The target was a cystatin domain-containing protein from Limnohabitans sp. Rim8.

Target sequence: MACSPPAPSAPTAPSAPSETSTIQINGPVKTLAGGWTQADSFNEDVQEAARFAVQKQAVLTQSRLIYKDVLSAQTQIIAGLNFQLKVSVTEQDLPRYARVTVWRNLQNQYSLTQWDWTND

Starting minibinder: QSFFRDREEKREYFENAVFFAERHLKTGPSPEEIELLRNYVEKMFRDFPGEPEDDEFYYMYERIIKILDAN

The two are predicted to dock like this:
Amino acid sequence: MACSPPAPSAPTAPSAPSETSTIQINGPVKTLAGGWTQADSFNEDVQEAARFAVQKQAVLTQSRLIYKDVLSAQTQIIAGLNFQLKVSVTEQDLPRYARVTVWRNLQNQYSLTQWDWTND
Amino acid sequence: QSFFRDREEKREYFENAVFFAERHLKTGPSPEEIELLRNYVEKMFRDFPGEPEDDEFYYMYERIIKILDAN
């Protein structure tokens, strides 16, 4: 709780730790770097991150993974945008689910940083 | 022995592969990343379940290869 000029009621408002600044993401919710917020699974950035992640994983593992949908999404602003997604795919006609993390840096370059198969 | 069970699955794969190439390779991919995708896409295209595609798969494959060759 940082610095406000003469706060009449409390040592509140204008006293701000810089690290709590809001960084704008296209979408209904914004949070500080280091904070995760719920994101709309149909948001275009979420969908792009998911399609990237599934294609990247398929190439890396030489697997027949076909992107199907995003079941849930959270985003975090940290030197760019970090996505934590639950995605559904098919592998040889079987539904499969994964929790994935994708980072889009400030230069809009994507990285698949984690892929964990789940039982959704 | 094919990676794909039917044409719809192959179509979905190539639609995502085109998306990946057109959207993510123009933003500074490494040469290693380009060659990895090239090898995978060619493998997937040649792993055809026995029916040559008229325009759809060949067109998508060519779009990807042209992007890879430009990098």
């Amino acid at each position: 709780m940082a610095c406000s000029p003469p706060a009449p009621s409390a040592p509140t408002a204008p006293s701000a730790p810089s690290e709590t600044s809001t960084i704008q993401i296209n979408g209904p919710v914004k949070t500080l770097a280091g904070g995760w917020t719920q994101a709309d699974s149909f948001n275009e950035d979420v969908q792009e991150a998911a399609r990237f992640a599934v294609q990247k994983q398929a190439v890396l593992t030489q697997s027949r993974l076909i992107y199907k949908d995003v079941l849930s999404a959270q985003t975090q602003i940290i030197a760019g945008l970090n996505f934590q997604l639950k995605v559904s795919v098919t592998e040889q006609d079987l539904p499969r689910y994964a929790r994935v993390t994708v980072w889009r840096n400030l230069q809009n370059q994507y990285s698949l940083t984690q892929w964990d198969w789940t039982n959704d | 022995q094919s990676f794909f069970r039917d044409r719809e699955e192959k179509r979905e794969y190539f639609e995502n592969a085109v998306f990946f190439a057109e959207r993510h390779l123009k933003t500074g991919p490494s040469p290693e990343e380009i060659e990895l995708l090239r090898n995978y896409v060619e493998k997937m295209f040649r792993d055809f379940p026995g029916e040559p595609e008229d325009d759809e798969f060949y067109y998508m494959y060519e779009r990807i290869i042209k992007i890879l060759d430009a990098n």

Every structure and binding outcome here was predicted by computation; none came from an experiment.

## Design 1: Y13L + E33D

The binder's Y13, in helix 1, only grazed target Q55 and I66, while E33, in helix 2, formed a salt bridge with target K56. Carrying Y13L + E33D, the binder was predicted to attach far more firmly, and this became the best design so far.

L13 packed against target R64 and I66, and D33 kept the salt bridge. The binder's loop residue F48 replaced F3 against R64. Leucine probably fitted this patch better than a bulky ring, although the paired edits could not be credited separately.

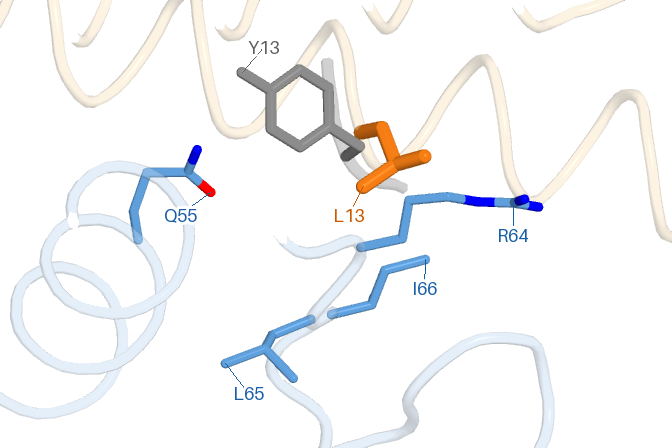
Y13L beside target Q55, R64, L65 and I66, with the old side chain in gray, the new one in orange and the target's residues in blue. In every panel, a dashed line is a polar contact in that particular model; some don't hold up in repeat predictions, and the text doesn't count them.

## Design 2: L13N

The binder's L13 lay against target R64 and I66. With L13N, the predicted binding outlook was negative, and leucine stayed.

N13 kept I66 but lost R64, where binder F3 again replaced F48. Asparagine is close to leucine in size but polar, which suggested that the site needed a hydrophobic side chain.

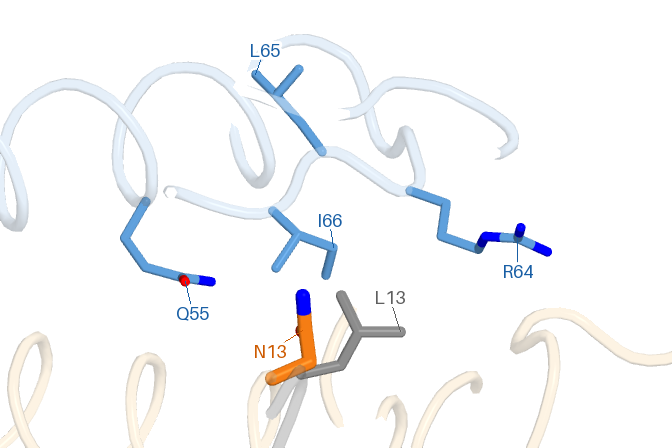
L13N beside target Q55, R64, L65 and I66.

## Design 3: F19W

The binder's F19, in helix 1, rested on target E48 and R51. The F19W form was predicted to grip the target more tightly and became the best design so far.

W19 kept those contacts and reached target F52, while binder H24 gained a hydrogen bond to E48. The larger indole ring probably covered more of this stretch of target helix.

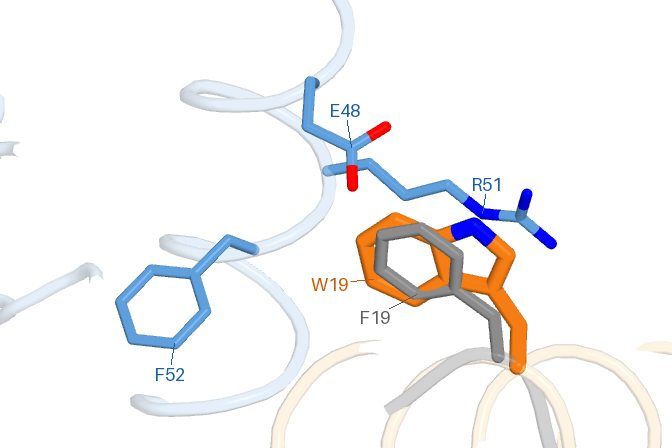
F19W beside target E48, R51 and F52.

## Design 4: F20Y

The binder's F20, in helix 1, packed against target F52, Q55 and K56. When F20Y was modeled, the complex was about as stable as the best design so far, and the edit was set aside.

Y20 also reached target V59, but binder L37 lost its contact there. One contact may simply have replaced another.

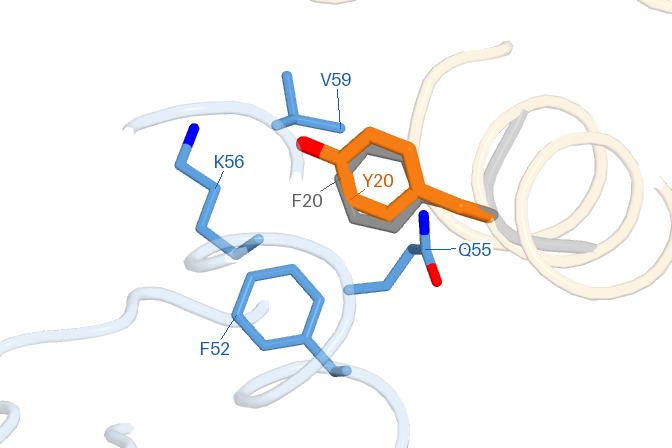
F20Y beside target F52, Q55, K56 and V59.

## Design 5: E15K

The binder's E15, in helix 1, brushed target R51. As far as predicted binding went, E15K was neutral and was not kept.

K15 had no stable target contact. The binder's E12 lost a salt bridge to target K68 and N16 a hydrogen bond to R51, while Y40 gained a hydrogen bond to the backbone of target S63. Tolerance of a charge reversal suggested that position 15 contributed little.

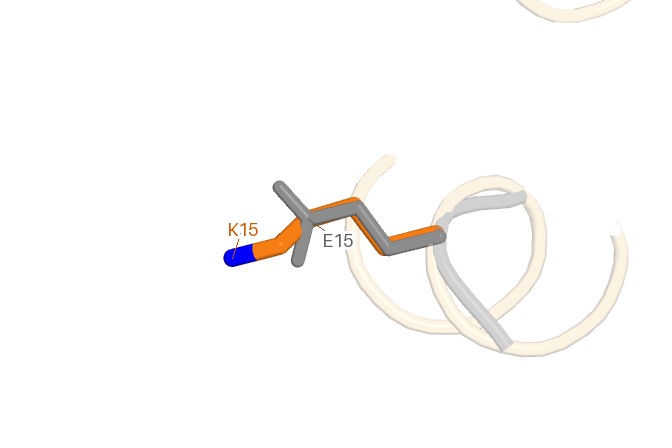
E15K, with no target residue near enough to be drawn.

## Design 6: K43M

The binder's K43, in helix 2, made only glancing contact with target Q62. After K43M, computed affinity was on par with the best design so far, so lysine stayed.

M43 packed on Q62, while binder F48 left target R64. Nonpolar contact with a polar loop residue apparently offered little net benefit.

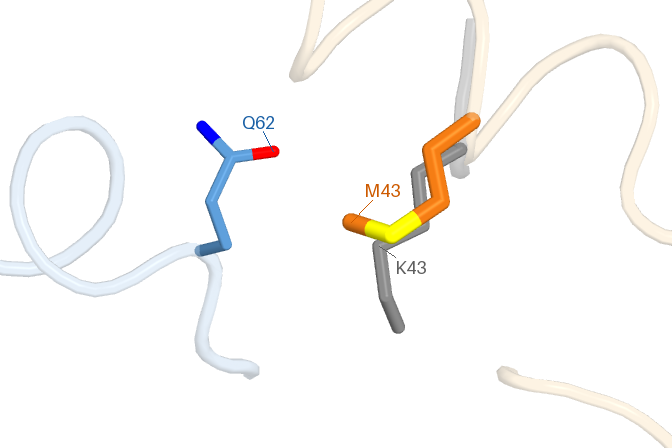
K43M beside target Q62.

## Design 7: Y40W

The binder's Y40, in helix 2, packed on target A58, V59 and Q62, and its backbone hydrogen-bonded to Q62. Carrying Y40W, the binder was expected to attach about as firmly, and tyrosine was retained.

W40 kept these contacts, reached target Q55 and hydrogen-bonded to the backbones of A58 and S63. However, binder H24 lost its hold on target E48, which may have offset the gains.

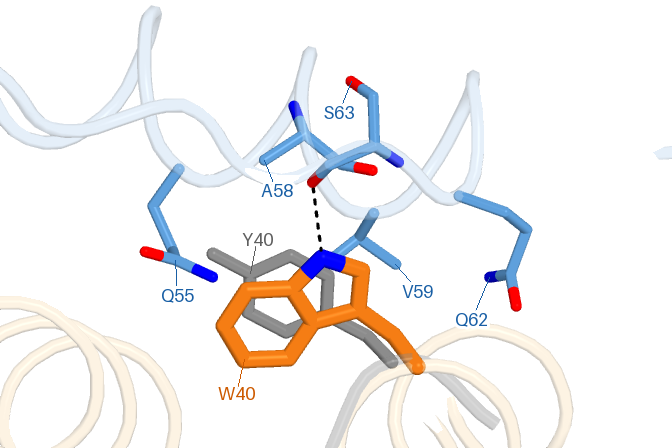
Y40W beside target Q55, A58, V59, Q62 and S63, with the old binder laid onto the new pose.

## Design 8: T27P + F48M

Both binder residues sat in loops, T27 skimming target Q109 and F48 resting on target R64. The predicted binding outlook for T27P + F48M was neutral, and neither edit was kept.

Neither new residue touched the target consistently. Binder F3 returned to R64 with packing and a backbone hydrogen bond, perhaps standing in for F48.

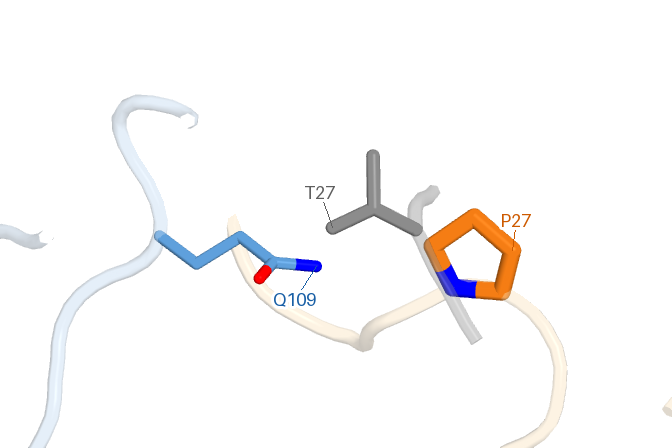
T27P beside target Q109.

## Design 9: F20Y + L36M

The binder's F20 lay on target F52, Q55 and K56, while L36, in helix 2, hydrogen-bonded to target Q62 through its backbone. The F20Y + L36M form was predicted to grip about as tightly and was not adopted.

Y20 again reached target V59. M36 added packing on V59 and L60 and kept the backbone bond, which needs no particular side chain. Binder H24 stopped packing on target E48, possibly canceling any benefit.

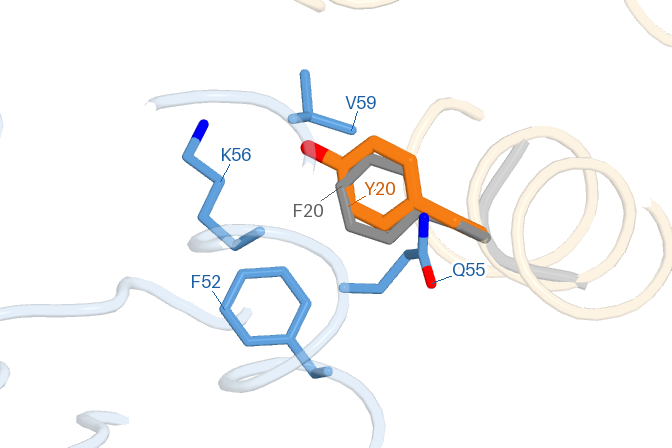
F20Y beside target F52, Q55, K56 and V59.

## Design 10: R5F

The binder's R5, in helix 1, lay just within reach of target D93. When R5F was modeled, the stability of the complex was essentially unaffected, and arginine stayed.

F5 found no lasting contact. The salt bridge between R5 and D93 in the starting design had already faded, so there was probably little to lose.

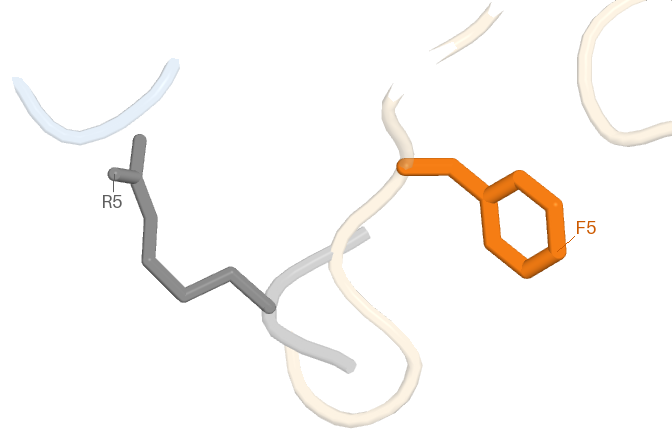
R5F, with the old binder laid onto the new pose and no target residue near enough to be drawn.

## Design 11: R5S + L36M

The binder's R5 grazed target D93, and the backbone of L36 bonded to target Q62. For predicted binding, R5S + L36M was neutral, and the pair was dropped.

S5 made no steady contact, although binder S2, F3 and F4 now hydrogen-bonded to D93. M36 again packed on target V59 and L60, and binder E12 lost its salt bridge to target K68. These seemed to be peripheral exchanges.

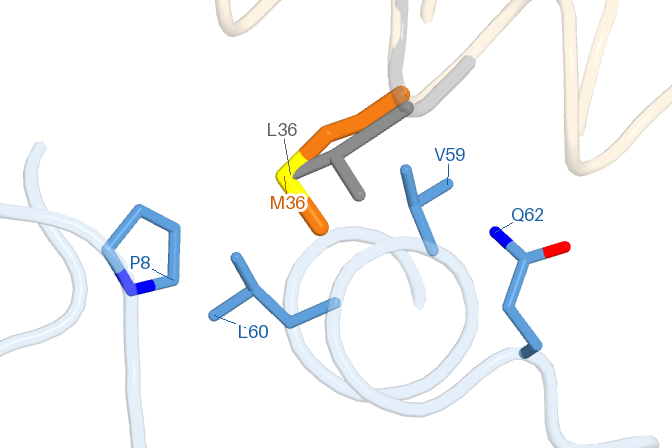
L36M beside target P8, V59, L60 and Q62.

## Design 12: L13Y + F20L

The binder's L13 packed on target R64 and I66, and F20 on target F52, Q55 and K56. After L13Y + F20L, the binder showed a large predicted loss in affinity relative to the best design so far, and both edits were rejected.

Y13 touched Q55 and I66 but not R64, and L20 no longer reached K56. Binder F48 also left R64, and Y40 lost its backbone bond to target Q62. A ring at 13 may have disturbed the fit while the smaller residue at 20 covered less surface, but their shares of the loss were unresolved.

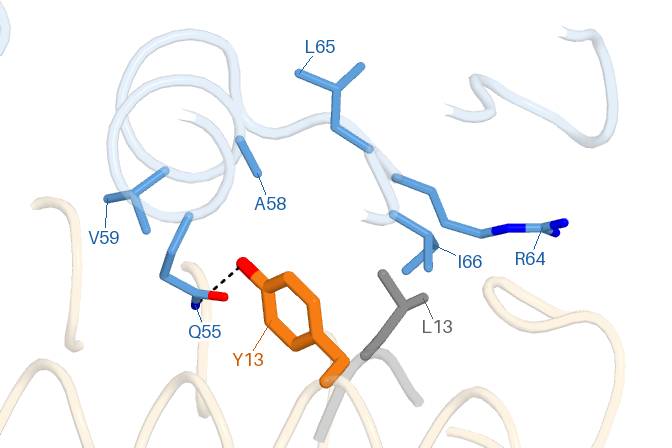
L13Y beside target Q55, A58, V59, R64, L65 and I66.

## Design 13: L37Y + Y40H

In binder helix 2, L37 touched target V59, and Y40 covered target A58, V59 and Q62. Carrying L37Y + Y40H, the binder was predicted to attach with about equal firmness, and neither edit was kept.

Both new rings preserved the packing, although the backbone bonds from binder positions 36 and 40 to Q62 disappeared. This patch seemed to accept varied shapes.

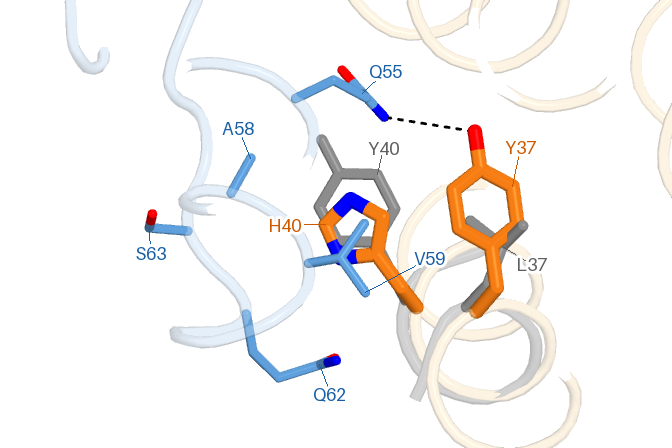
L37Y + Y40H beside target Q55, A58, V59, Q62 and S63.

## Design 14: F20H + D33N

The binder's F20 packed on target F52, Q55 and K56, and D33 formed a salt bridge with that same lysine. The predicted binding outlook for F20H + D33N was negative, so the pair was discarded.

H20 lost contact with K56, N33 offered it only a hydrogen bond, and binder N16 lost its bond to target R51. The smaller, more polar ring, the missing charge, or both could have been responsible.

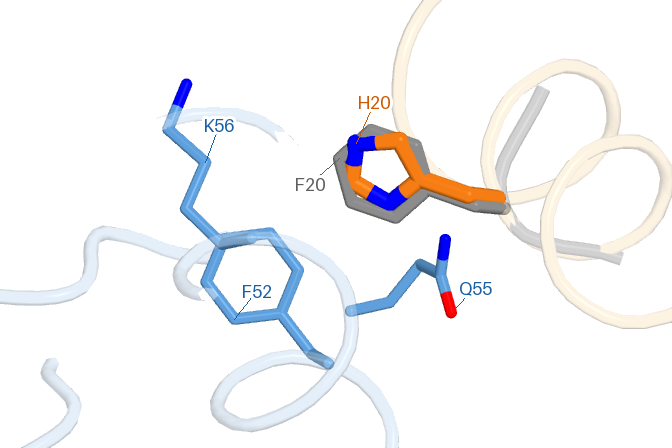
F20H beside target F52, Q55 and K56.

## Design 15: Y40F

The binder's Y40 sat against target A58, V59 and Q62, with a backbone bond to Q62. The Y40F form was computed to grip about as tightly, and tyrosine stayed.

F40 reproduced all these contacts, suggesting that the hydroxyl was dispensable.

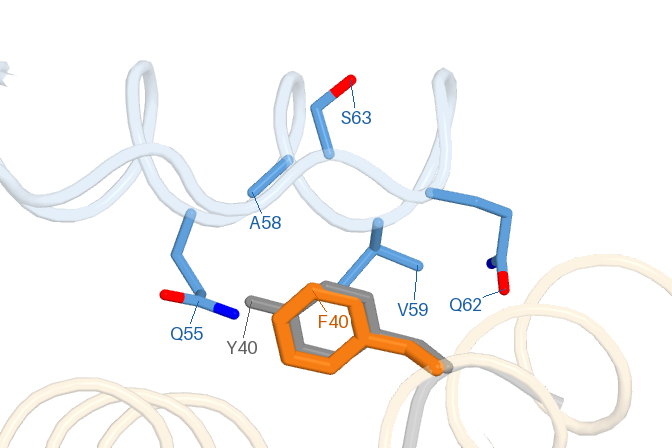
Y40F beside target Q55, A58, V59, Q62 and S63.

## Design 16: E9L + F20Y

The binder's E9, in helix 1, formed a salt bridge with target R64, and F20 lay on target F52, Q55 and K56. When E9L + F20Y was modeled, the complex was about equally stable, and the edits were not retained.

L9 packed on target I66, and Y20 again reached V59. Binder D47 took over the salt bridge to R64, which may have compensated for the missing glutamate.

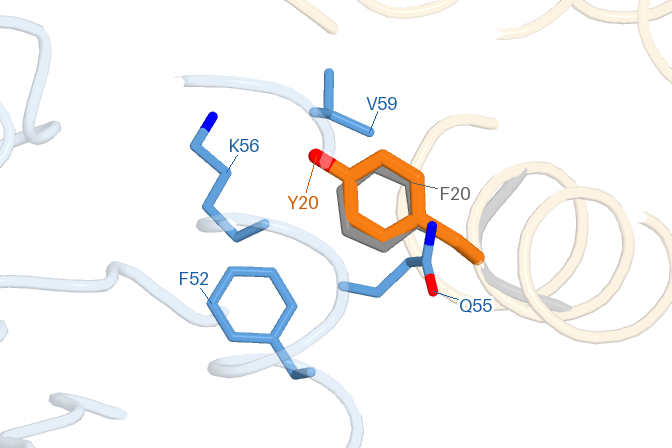
F20Y beside target F52, Q55, K56 and V59.

## Design 17: E12L + L36R

The binder's E12, in helix 1, packed on target I66 and formed a salt bridge with K68, while the backbone of L36 bonded to target Q62. As far as predicted binding went, E12L + L36R was neutral and was left behind.

L12 kept I66 but gave up the salt bridge. R36 kept the backbone bond and added packing on target L60. Either the changes balanced or neither mattered much.

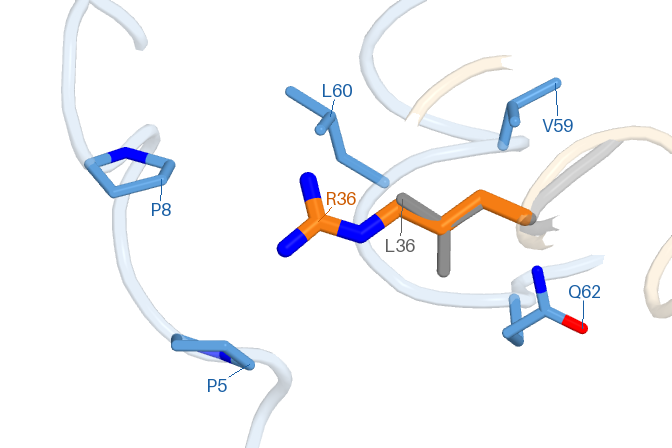
L36R beside target P5, P8, V59, L60 and Q62, with the old binder laid onto the new pose.

## Design 18: E12Q

The binder's E12 touched target I66 and paired with K68. After E12Q, expected affinity roughly matched the best design so far, and glutamate stayed.

Q12 kept the packing without the salt bridge. Removing the charge while preserving the shape suggested that this ion pair contributed little.

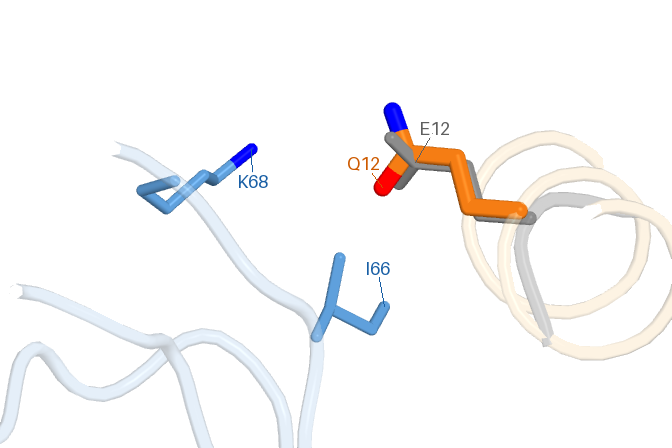
E12Q beside target I66 and K68.

## Design 19: L13F

The binder's L13 rested against target R64 and I66. Carrying L13F, the binder was predicted to attach far less firmly, and leucine was retained.

F13 only brushed target Q55 and I66, much like the original tyrosine. Binder F3 and F4 replaced F48 on R64, H24 stopped packing on target E48, and Y40 lost its backbone bond to target Q62. Hydrophobicity alone was evidently insufficient: the site probably needed leucine's compact, branched shape too.

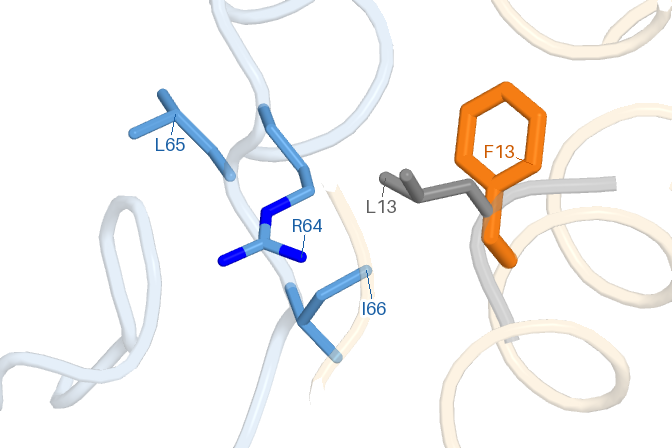
L13F beside target R64, L65 and I66.

## What the predictions favored

The best design overall was design 3, carrying Y13L + E33D + F19W. Its interface was modeled with confidence, and it was predicted to bind far better than the starting design.

Final sequence: QSFFRDREEKRELFENAVWFAERHLKTGPSPEDIELLRNYVEKMFRDFPGEPEDDEFYYMYERIIKILDAN

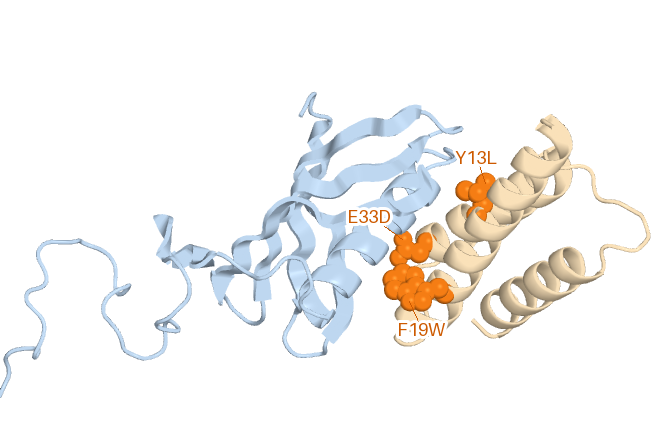
The whole final complex, with the target in pale blue, the binder in pale orange and the side chains that differ from the start as orange spheres.

The predictions most clearly favored leucine at binder position 13, against target R64 and I66, and tryptophan at 19, across target E48, R51 and F52. They also supported phenylalanine or tyrosine at 20, on target F52, Q55 and K56, with an acid at 33 facing K56, although the evidence against other residues there came only from paired edits.

Binder position 40 accepted every ring tried against target A58, V59 and Q62. The binder's N16, R23 and H24 contacted target R51, E48 and the F52/Y110 patch, respectively, but were never varied. Edits at binder positions 5, 9, 12, 15, 27, 36, 37, 43 and 48 left predicted binding about the same, even when they added contacts.

Above all, the predictions argued against an aromatic or polar residue at binder position 13 and, less certainly, against shrinking the side chain at 20 or removing the charge at 33.